# Shaping a minibinder against a bacterial HNH domain protein

The starting design is a 93-residue minibinder with four helices. It sits against a mostly helical surface of a bacterial HNH domain-containing protein, whose sequence here may be just one domain. All structures and effects on binding are computational predictions, not measurements.

Target sequence: MSGTCELCGRERELTFHHLIPRTTHRNKWFKKNFTRDELNRGLDLCRDCHSAIHTFIPNEKHLGRDFNTREKLLEHPELARFVEWVAHRGGKQRYRMRGGAPRR

Starting design: MSEKVAEIVKKVIERIKELAKIMPADEAMEILAREMEKYKKLSDEEFEELYKALLEAVKEEINKEEDDAYFGLLVMFLIYVRRELEEFRRRRQ

Computed backbone of the complex, before any changes:
Amino acid sequence: MSGTCELCGRERELTFHHLIPRTTHRNKWFKKNFTRDELNRGLDLCRDCHSAIHTFIPNEKHLGRDFNTREKLLEHPELARFVEWVAHRGGKQRYRMRGGAPRR
Amino acid sequence: MSEKVAEIVKKVIERIKELAKIMPADEAMEILAREMEKYKKLSDEEFEELYKALLEAVKEEINKEEDDAYFGLLVMFLIYVRRELEEFRRRRQ
């Protein structure tokens, strides 16, 4: 399904990211600390942003405990920089020969 | 990290820097993915070493607020390598 990526803002094919990964939903701590509705919350993300989350925060319990909102995700330095970069490359016209920094 | 993998990392990073300067990241990733075919002989452990080295390269760039094209392409390639690792693990059942 196409739409607006909830991290980078690009119009792309979207996949759903559970803010609290499904693999944690049977975990006692997560069941105790979150309602069923909270466990099912997520963001519609482009493939790049969705993959970046799991690349930089591969531990699912850490992701669901400490990065369980859009705002917390964007506090992660590598993820935040990547999201900002991908959001601003929409035209793809920033690349030139060596020594030719993008003329913006 | 083995000396073999270290040499691969060096070559890959140089290639990423070259491609980031001259083409959009989507085009560069197609080239990089094809070039990675020559590294398909790597063991799971060697691929994991490559992935970890690329992750460290991304971390080293975080405080360098220049060359965003390199950073972005490096991250996109890191994601690609992660997927390749996951694919290898599934096929070894």
């Amino acid at each position: 399904m196409s739409g607006t990526c909830e991290l980078c803002g690009r119009e792309r094919e979207l996949t759903f990211h559970h803010l609290i990964p499904r693999t944690t939903h049977r975990n006692k701590w997560f069941k105790k600390n979150f309602t069923r509705d909270e466990l099912n919350r997520g963001l519609d993300l482009c493939r790049d942003c969705h993959s970046a989350i799991h690349t930089f925060i591969p531990n699912e319990k850490h992701l669901g405990r400490d990065f369980n909102t859009r705002e917390k995700l964007l506090e992660h330095p590598e993820l935040a920089r990547f999201v900002e970069w991908v959001a601003h490359r929409g035209g793809k016209q920033r690349y030139r020969m060596r020594g030719g920094a993008p003329r913006r | 990290m083995s000396e073999k993998v270290a040499e691969i990392v060096k070559k890959v990073i140089e290639r990423i820097k070259e491609l980031a300067k001259i083409m959009p990241a989507d085009e560069a990733m197609e080239i990089l993915a094809r070039e990675m075919e020559k590294y398909k002989k790597l063991s799971d452990e060697e691929f994991e070493e490559l992935y970890k080295a690329l992750l460290e390269a991304v971390k080293e760039e975080i405080n360098k607020e220049e060359d965003d094209a390199y950073f972005g392409l490096l991250v996109m390639f890191l994601i690609y390598v992660r997927r390749e690792l996951e694919e290898f693990r599934r096929r070894r059942q």

Residue names such as F56 refer to the target unless marked as the binder's, while positions and substitutions always belong to the binder. The binder's fourth helix runs from R81, F82 and W85 across to F56, T55 and S51, with further contacts from its other helices. Each round alters the template, the best design so far, and is judged against it.

## Round 1

Three substitutions come together: I to W at position 62, D to F at 68 and L to S at 78. The isoleucine touches P77, E78 and R81, the aspartate forms a salt bridge with R81 and a backbone hydrogen bond to W85, and the leucine rests on T55.

By the model, this variant is far less likely to bind. It has no reliable placement, and the lost charge pair is only one possible cause.

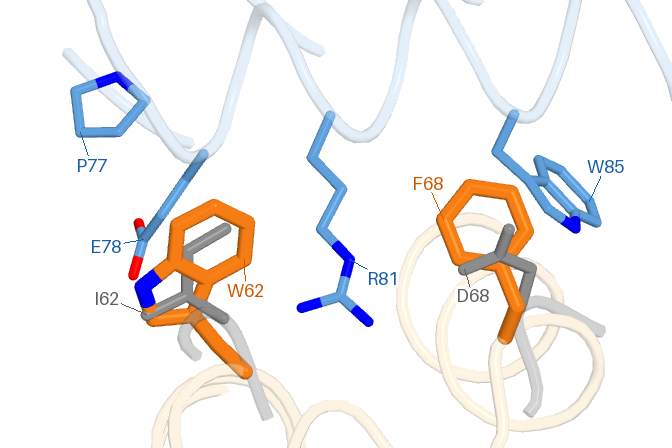
I to W at 62 and D to F at 68 beside P77, E78, R81 and W85, with old side chains gray, new ones orange and target residues blue. Throughout, dashed lines are the polar contacts of just the one model drawn; the description keeps to bonds found in a majority of the models.

## Round 2

This round changes K to L at position 21, E to R at 66 and F to S at 71. The lysine shares a backbone hydrogen bond with M97, the glutamate has no consistent partner, and the phenylalanine lies against R81 and F82.

Predicted binding becomes much less likely, and no dependable arrangement emerges. Losing the aromatic ring may matter, though its effect is not isolated.

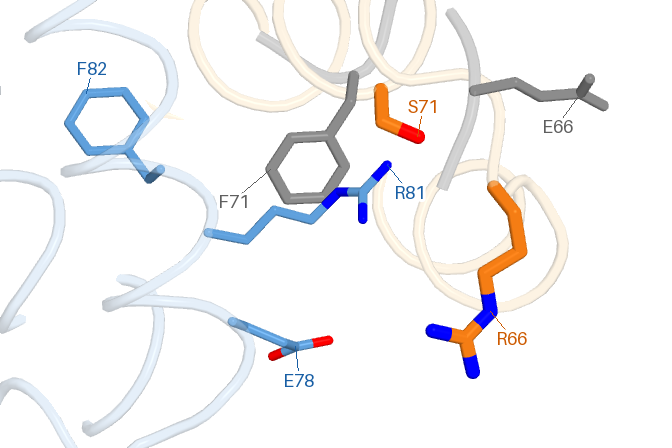
F to S at 71 and E to R at 66, with E78, R81 and F82.

## Round 3

Next come A to S at position 25, I to F at 62 and R to E at 83. The alanine touches W85, the isoleucine meets P77, E78 and R81, and the arginine hydrogen-bonds to S51 beside the similarly charged R47.

The model rates binding far less likely. The new residues keep most of those contacts, but the binder shifts, losing contacts elsewhere with Y95, T55 and F56. Extra bulk at 62 could be responsible.

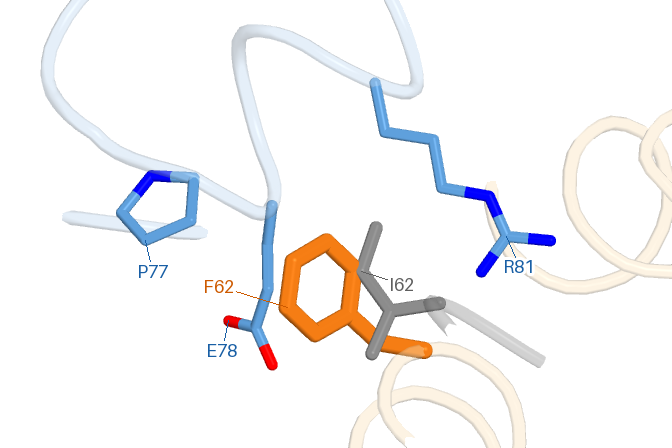
I to F at 62, with P77, E78 and R81.

## Round 4

Y to V at position 70 replaces a fourth-helix residue with no lasting target contact.

The result is more likely to bind, by the model, and becomes the template. Valine has no steady partner either, but the binder shifts, gaining a backbone hydrogen bond from position 65 to R81 while its third helix releases T55 and F56. Any benefit appears indirect.

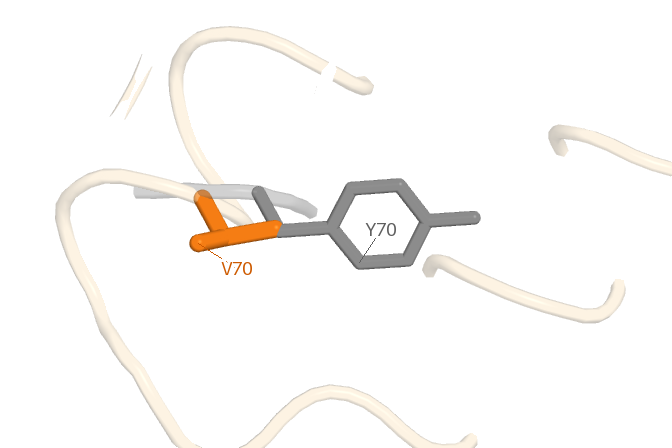
Y to V at 70, with the old binder overlaid on the new pose.

## Round 5

The substitutions are E to D at position 65, R to H at 82 and R to E at 83. The glutamate makes that backbone bond to R81, the first arginine leans on H54 and T55, and the second sits near R47.

Computed binding grows more likely, and all three carry forward. Histidine keeps the packing and adds a hydrogen bond to T55, the new glutamate bonds to S51, and position 65 lets go of R81. The third-helix contacts return as the binder shifts. Less repulsion near R47 plausibly helps, although the same glutamate was part of round 3's setback.

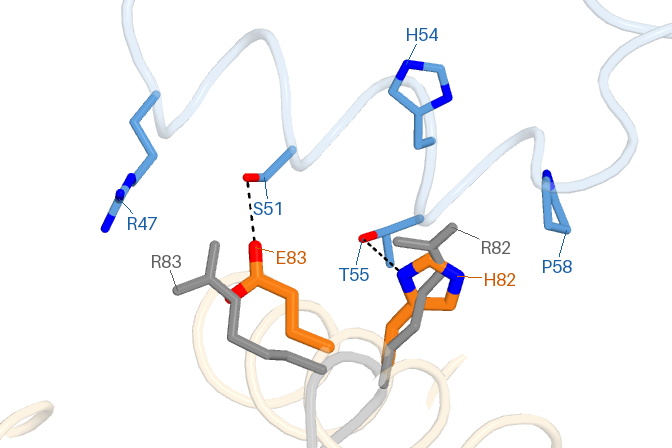
R to H at 82 and R to E at 83, with R47, S51, H54 and T55.

## Round 6

G to R at position 72 replaces a glycine that just grazes F82 and W85.

The modelled chance of binding falls steeply, leaving no trustworthy placement. A long, charged side chain probably cannot fit where the helix passes these rings.

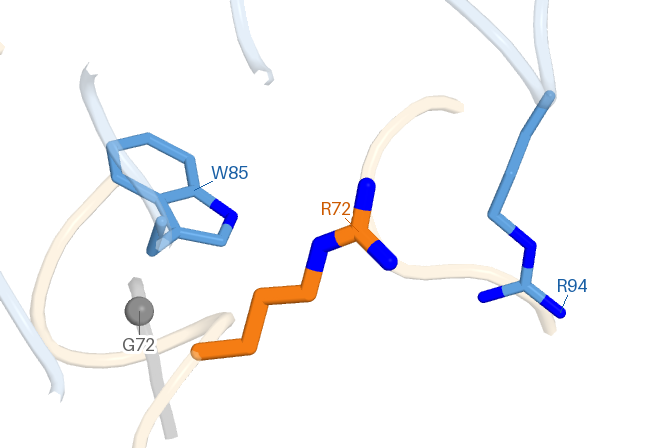
G to R at 72, with W85 and R94.

## Round 7

In the binder's third helix, N to K at position 63 changes a residue without a regular target partner.

The model finds this design more likely to bind, making it the new template. Lysine brushes E78, suggesting a favorable attraction between opposite charges. Elsewhere, position 66 gains a backbone bond to R81 and position 78 reaches F56, while the third helix again releases T55 and F56.

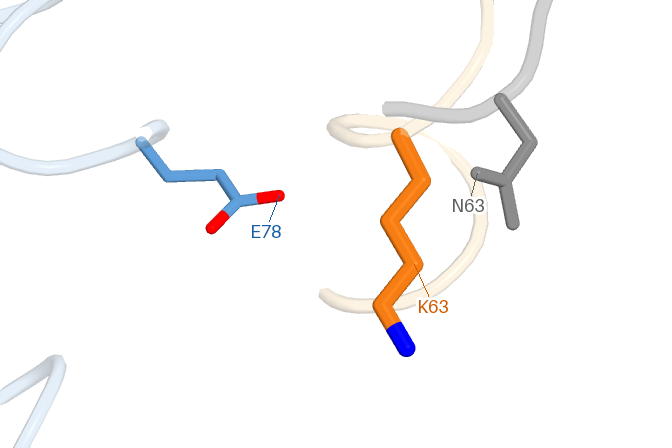
N to K at 63 near E78, with the old binder overlaid on the new pose.

## Round 8

This variant combines I to V at position 62, M to W at 76 and H to Y at 82. The outgoing residues rest on E78, W85 and T55, respectively.

Binding is predicted to be less likely. Valine keeps E78 and tyrosine meets H54 and T55, but tryptophan only skims D48 and F82. Losing methionine's flexible fit against W85 may contribute, even though position 29 now reaches that ring.

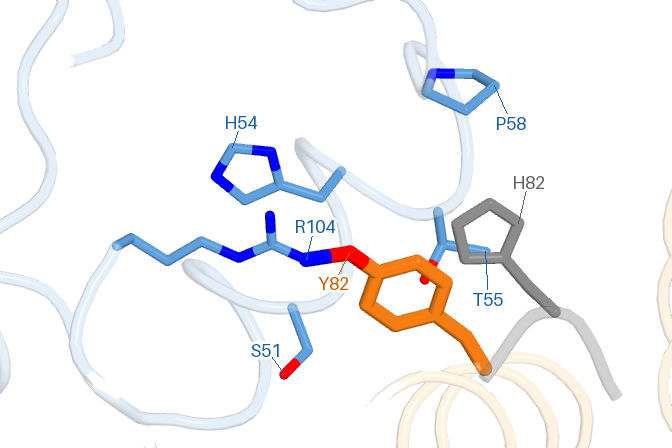
H to Y at 82, with S51, H54, T55, P58 and R104.

## Round 9

D to E at position 26 and Y to E at 39 accompany H to R at 82. Of the old residues, only histidine has a steady target contact, with T55.

The variant is much less likely to bind in the model. Position 26 gains a salt bridge with R89 and arginine touches H54 and T55, while position 78 loses F56. Position 39 stays off the interface, where a new charge might unsettle the binder's fold.

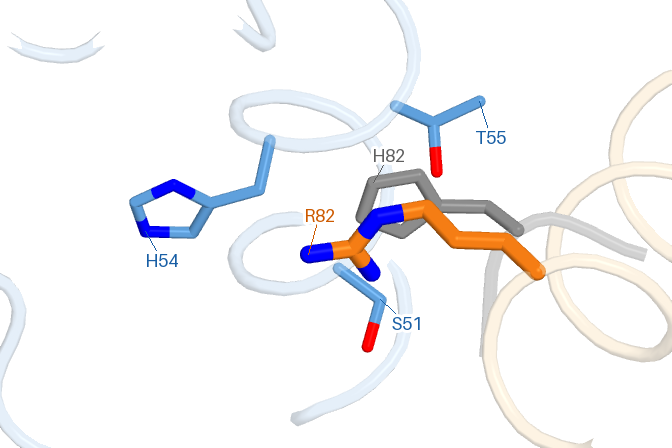
H to R at 82 near S51, H54 and T55, with the old binder overlaid on the new pose.

## Round 10

I to L at position 62 rearranges a side chain resting against E78.

By the model, binding becomes far less likely. Leucine makes only glancing contact with F56 and E78. Since the two residues are the same size, isoleucine's branching near the backbone probably gives the better fit.

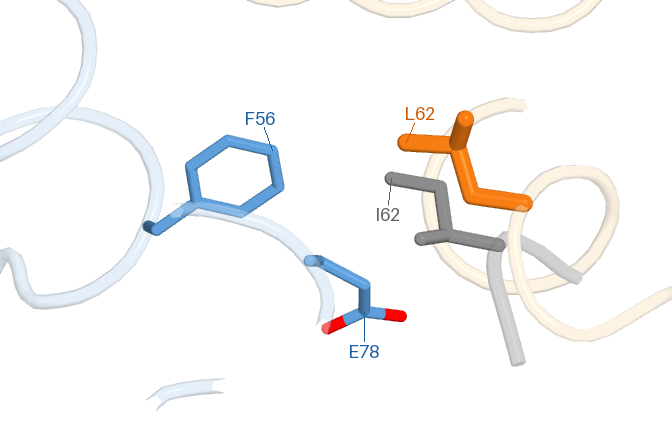
I to L at 62, with F56 and E78.

## Round 11

I to N at position 79 puts a polar group where isoleucine covers S51, A52 and T55.

The predicted likelihood of binding drops sharply. Asparagine touches S51 and hydrogen-bonds to T55 and the D48 backbone, but the binder shifts, bringing its own D26 near the target's D48 and losing packing at positions 62 and 78. The new bonds seem a poor trade for nonpolar contact.

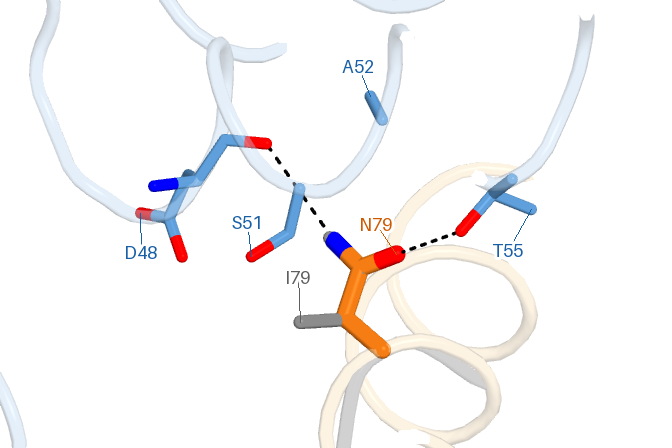
I to N at 79 near D48, S51, A52 and T55, with the old binder overlaid on the new pose.

## Round 12

E to K at position 30 reverses a second-helix charge that has no stable target contact.

The model considers binding about as likely as before, so the template stays. Lysine also finds no partner, which probably explains the tolerance.

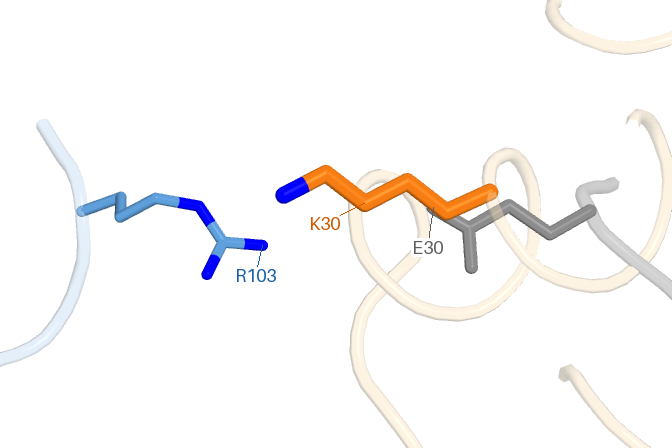
E to K at 30, with R103.

## Round 13

Here the substitutions are D to Y at position 68, L to M at 73 and H to K at 82. Aspartate pairs with R81 and bonds to W85, leucine grazes W85, and histidine touches T55.

This combination comes out far less likely to bind in the prediction. Tyrosine lies against R81 and W85, methionine against W85, and lysine against T55. The added packing may not repay the missing salt bridge, though the histidine's loss could also matter.

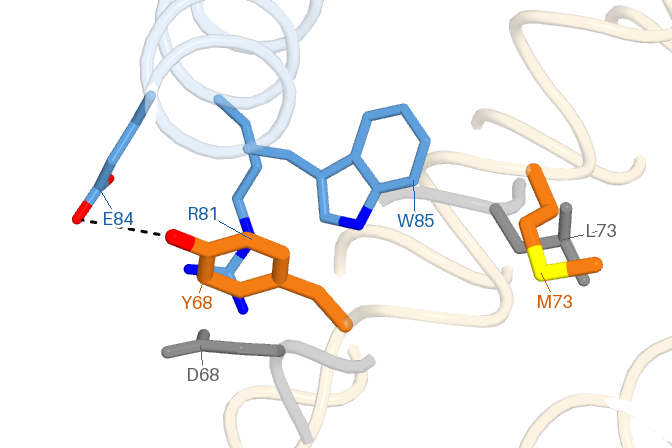
D to Y at 68 and L to M at 73 near R81, E84 and W85, with the old binder overlaid on the new pose.

## Round 14

K to V at position 63 joins D to E at 68 and F to I at 71. Beforehand, lysine brushes E78, aspartate holds R81 and W85, and phenylalanine presses on R81 and F82.

Modelled binding is much less likely. Valine has no steady contact, while glutamate and isoleucine scarcely reach W85 and R81, respectively. The salt bridge vanishes despite the conserved charge, so geometry may matter as well.

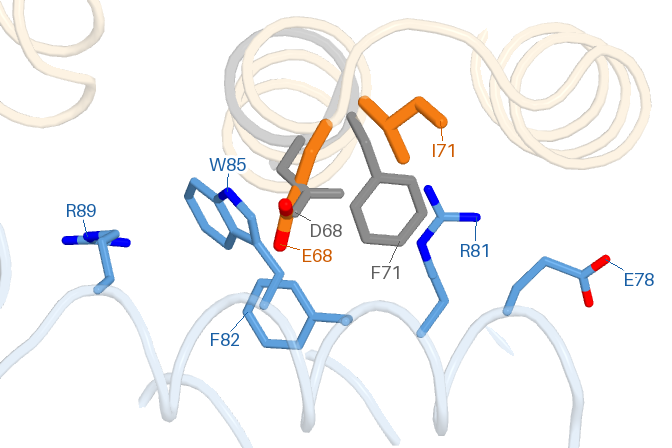
D to E at 68 and F to I at 71, with E78, R81, F82 and W85.

## Round 15

F to G at position 71 removes the ring lying against R81 and F82.

That alone makes binding far less likely, by the model. The binder sits differently, with glycine only just reaching W85. The ring probably anchors this region, consistent with rounds 2 and 14, and glycine may also loosen the helix.

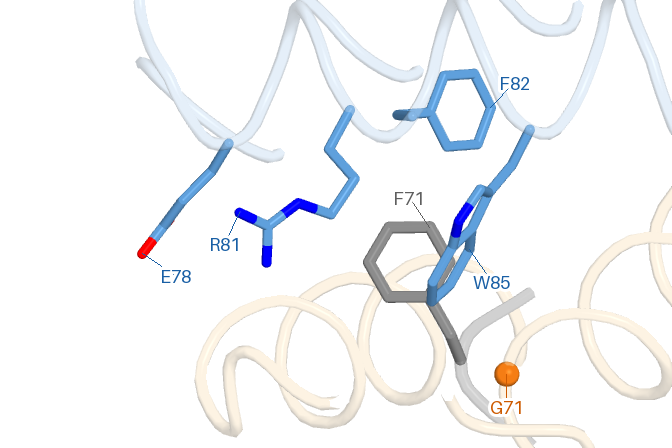
F to G at 71, with E78, R81, F82 and W85.

## Round 16

H to L at position 82 swaps a polar ring resting on T55 for a nonpolar side chain.

The computed chance of binding is much lower. Leucine still meets T55, though the binder shifts. Histidine's shape or polarity may matter, but the contacts offer no clear explanation.

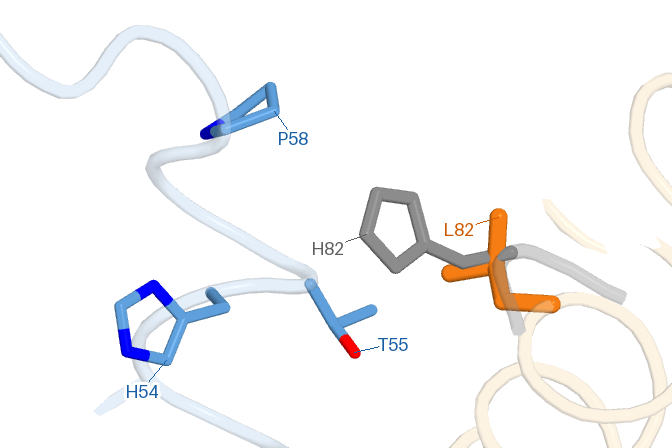
H to L at 82, with H54, T55 and P58.

## Round 17

This round makes K to N at position 63, K to Y at 64 and V to I at 75. The lysines lightly touch E78 and R81, respectively, and valine nestles against F56 and F82.

The model judges the variant far less likely to bind. Asparagine loses E78, tyrosine grazes R81, and isoleucine keeps both rings, but position 71 loses F82. Crowding at 75 may compound the reversal of round 7.

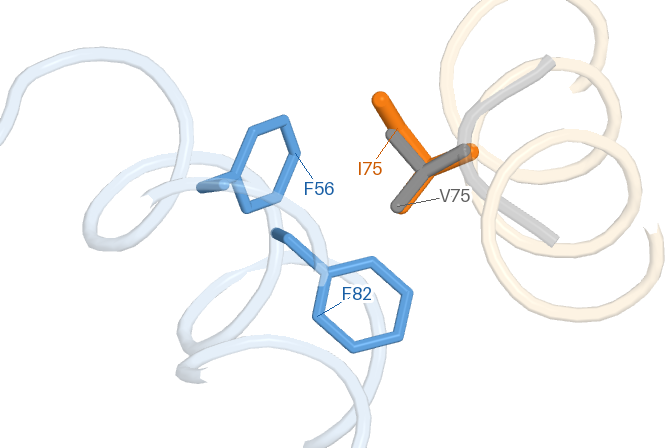
V to I at 75, with F56 and F82.

## Round 18

E to W at position 66 changes a loop residue whose backbone hydrogen-bonds to R81.

The predicted likelihood of binding is essentially unchanged, and the template is kept. The bond survives a shift of the binder, presumably because it needs no particular side chain.

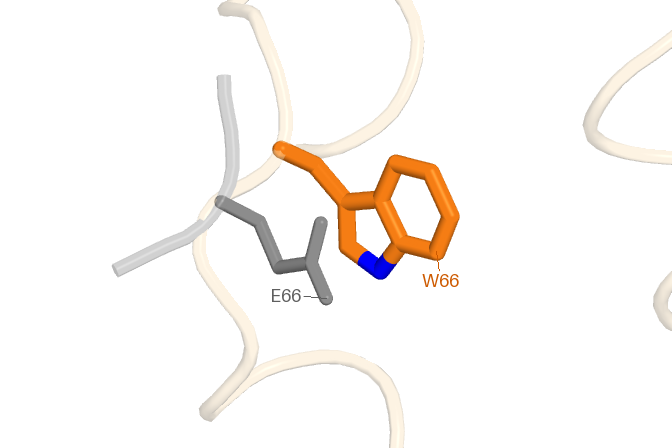
E to W at 66.

## What this target wants

The best design comes from round 7 and is far more likely to bind than the start, by the model. It carries N to K at 63, E to D at 65, Y to V at 70, R to H at 82 and R to E at 83.

Final design: MSEKVAEIVKKVIERIKELAKIMPADEAMEILAREMEKYKKLSDEEFEELYKALLEAVKEEIKKDEDDAVFGLLVMFLIYVHEELEEFRRRRQ

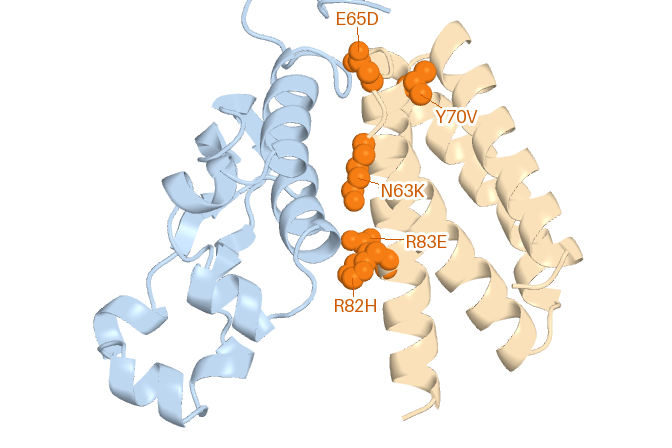
The final complex, with the target pale blue, the binder pale orange and side chains that differ from the start as orange spheres.

The predictions favor a helix with a closely fitted nonpolar face: phenylalanine at 71 against R81 and F82, valine at 75 against F56 and F82, methionine at 76 on W85, leucine at 78 on T55 and F56, and isoleucine at 79 over S51, A52 and T55. Isoleucine at 62 adds support against E78.

Around that face, they favor aspartate at 68 pairing with R81, lysine at 63 near E78, histidine at 82 on T55 and glutamate at 83 bonding to S51, plus valine over tyrosine at 70. Single substitutions support the choices at 62, 63, 70, 71, 79 and 82, while the rest lean on contacts and combined changes.

The model disfavors arginine in place of glycine at 72, losing the ring at 71, asparagine at 79, and leucine at 62 or 82. Here an extra hydrogen bond or salt bridge does not by itself improve predicted binding.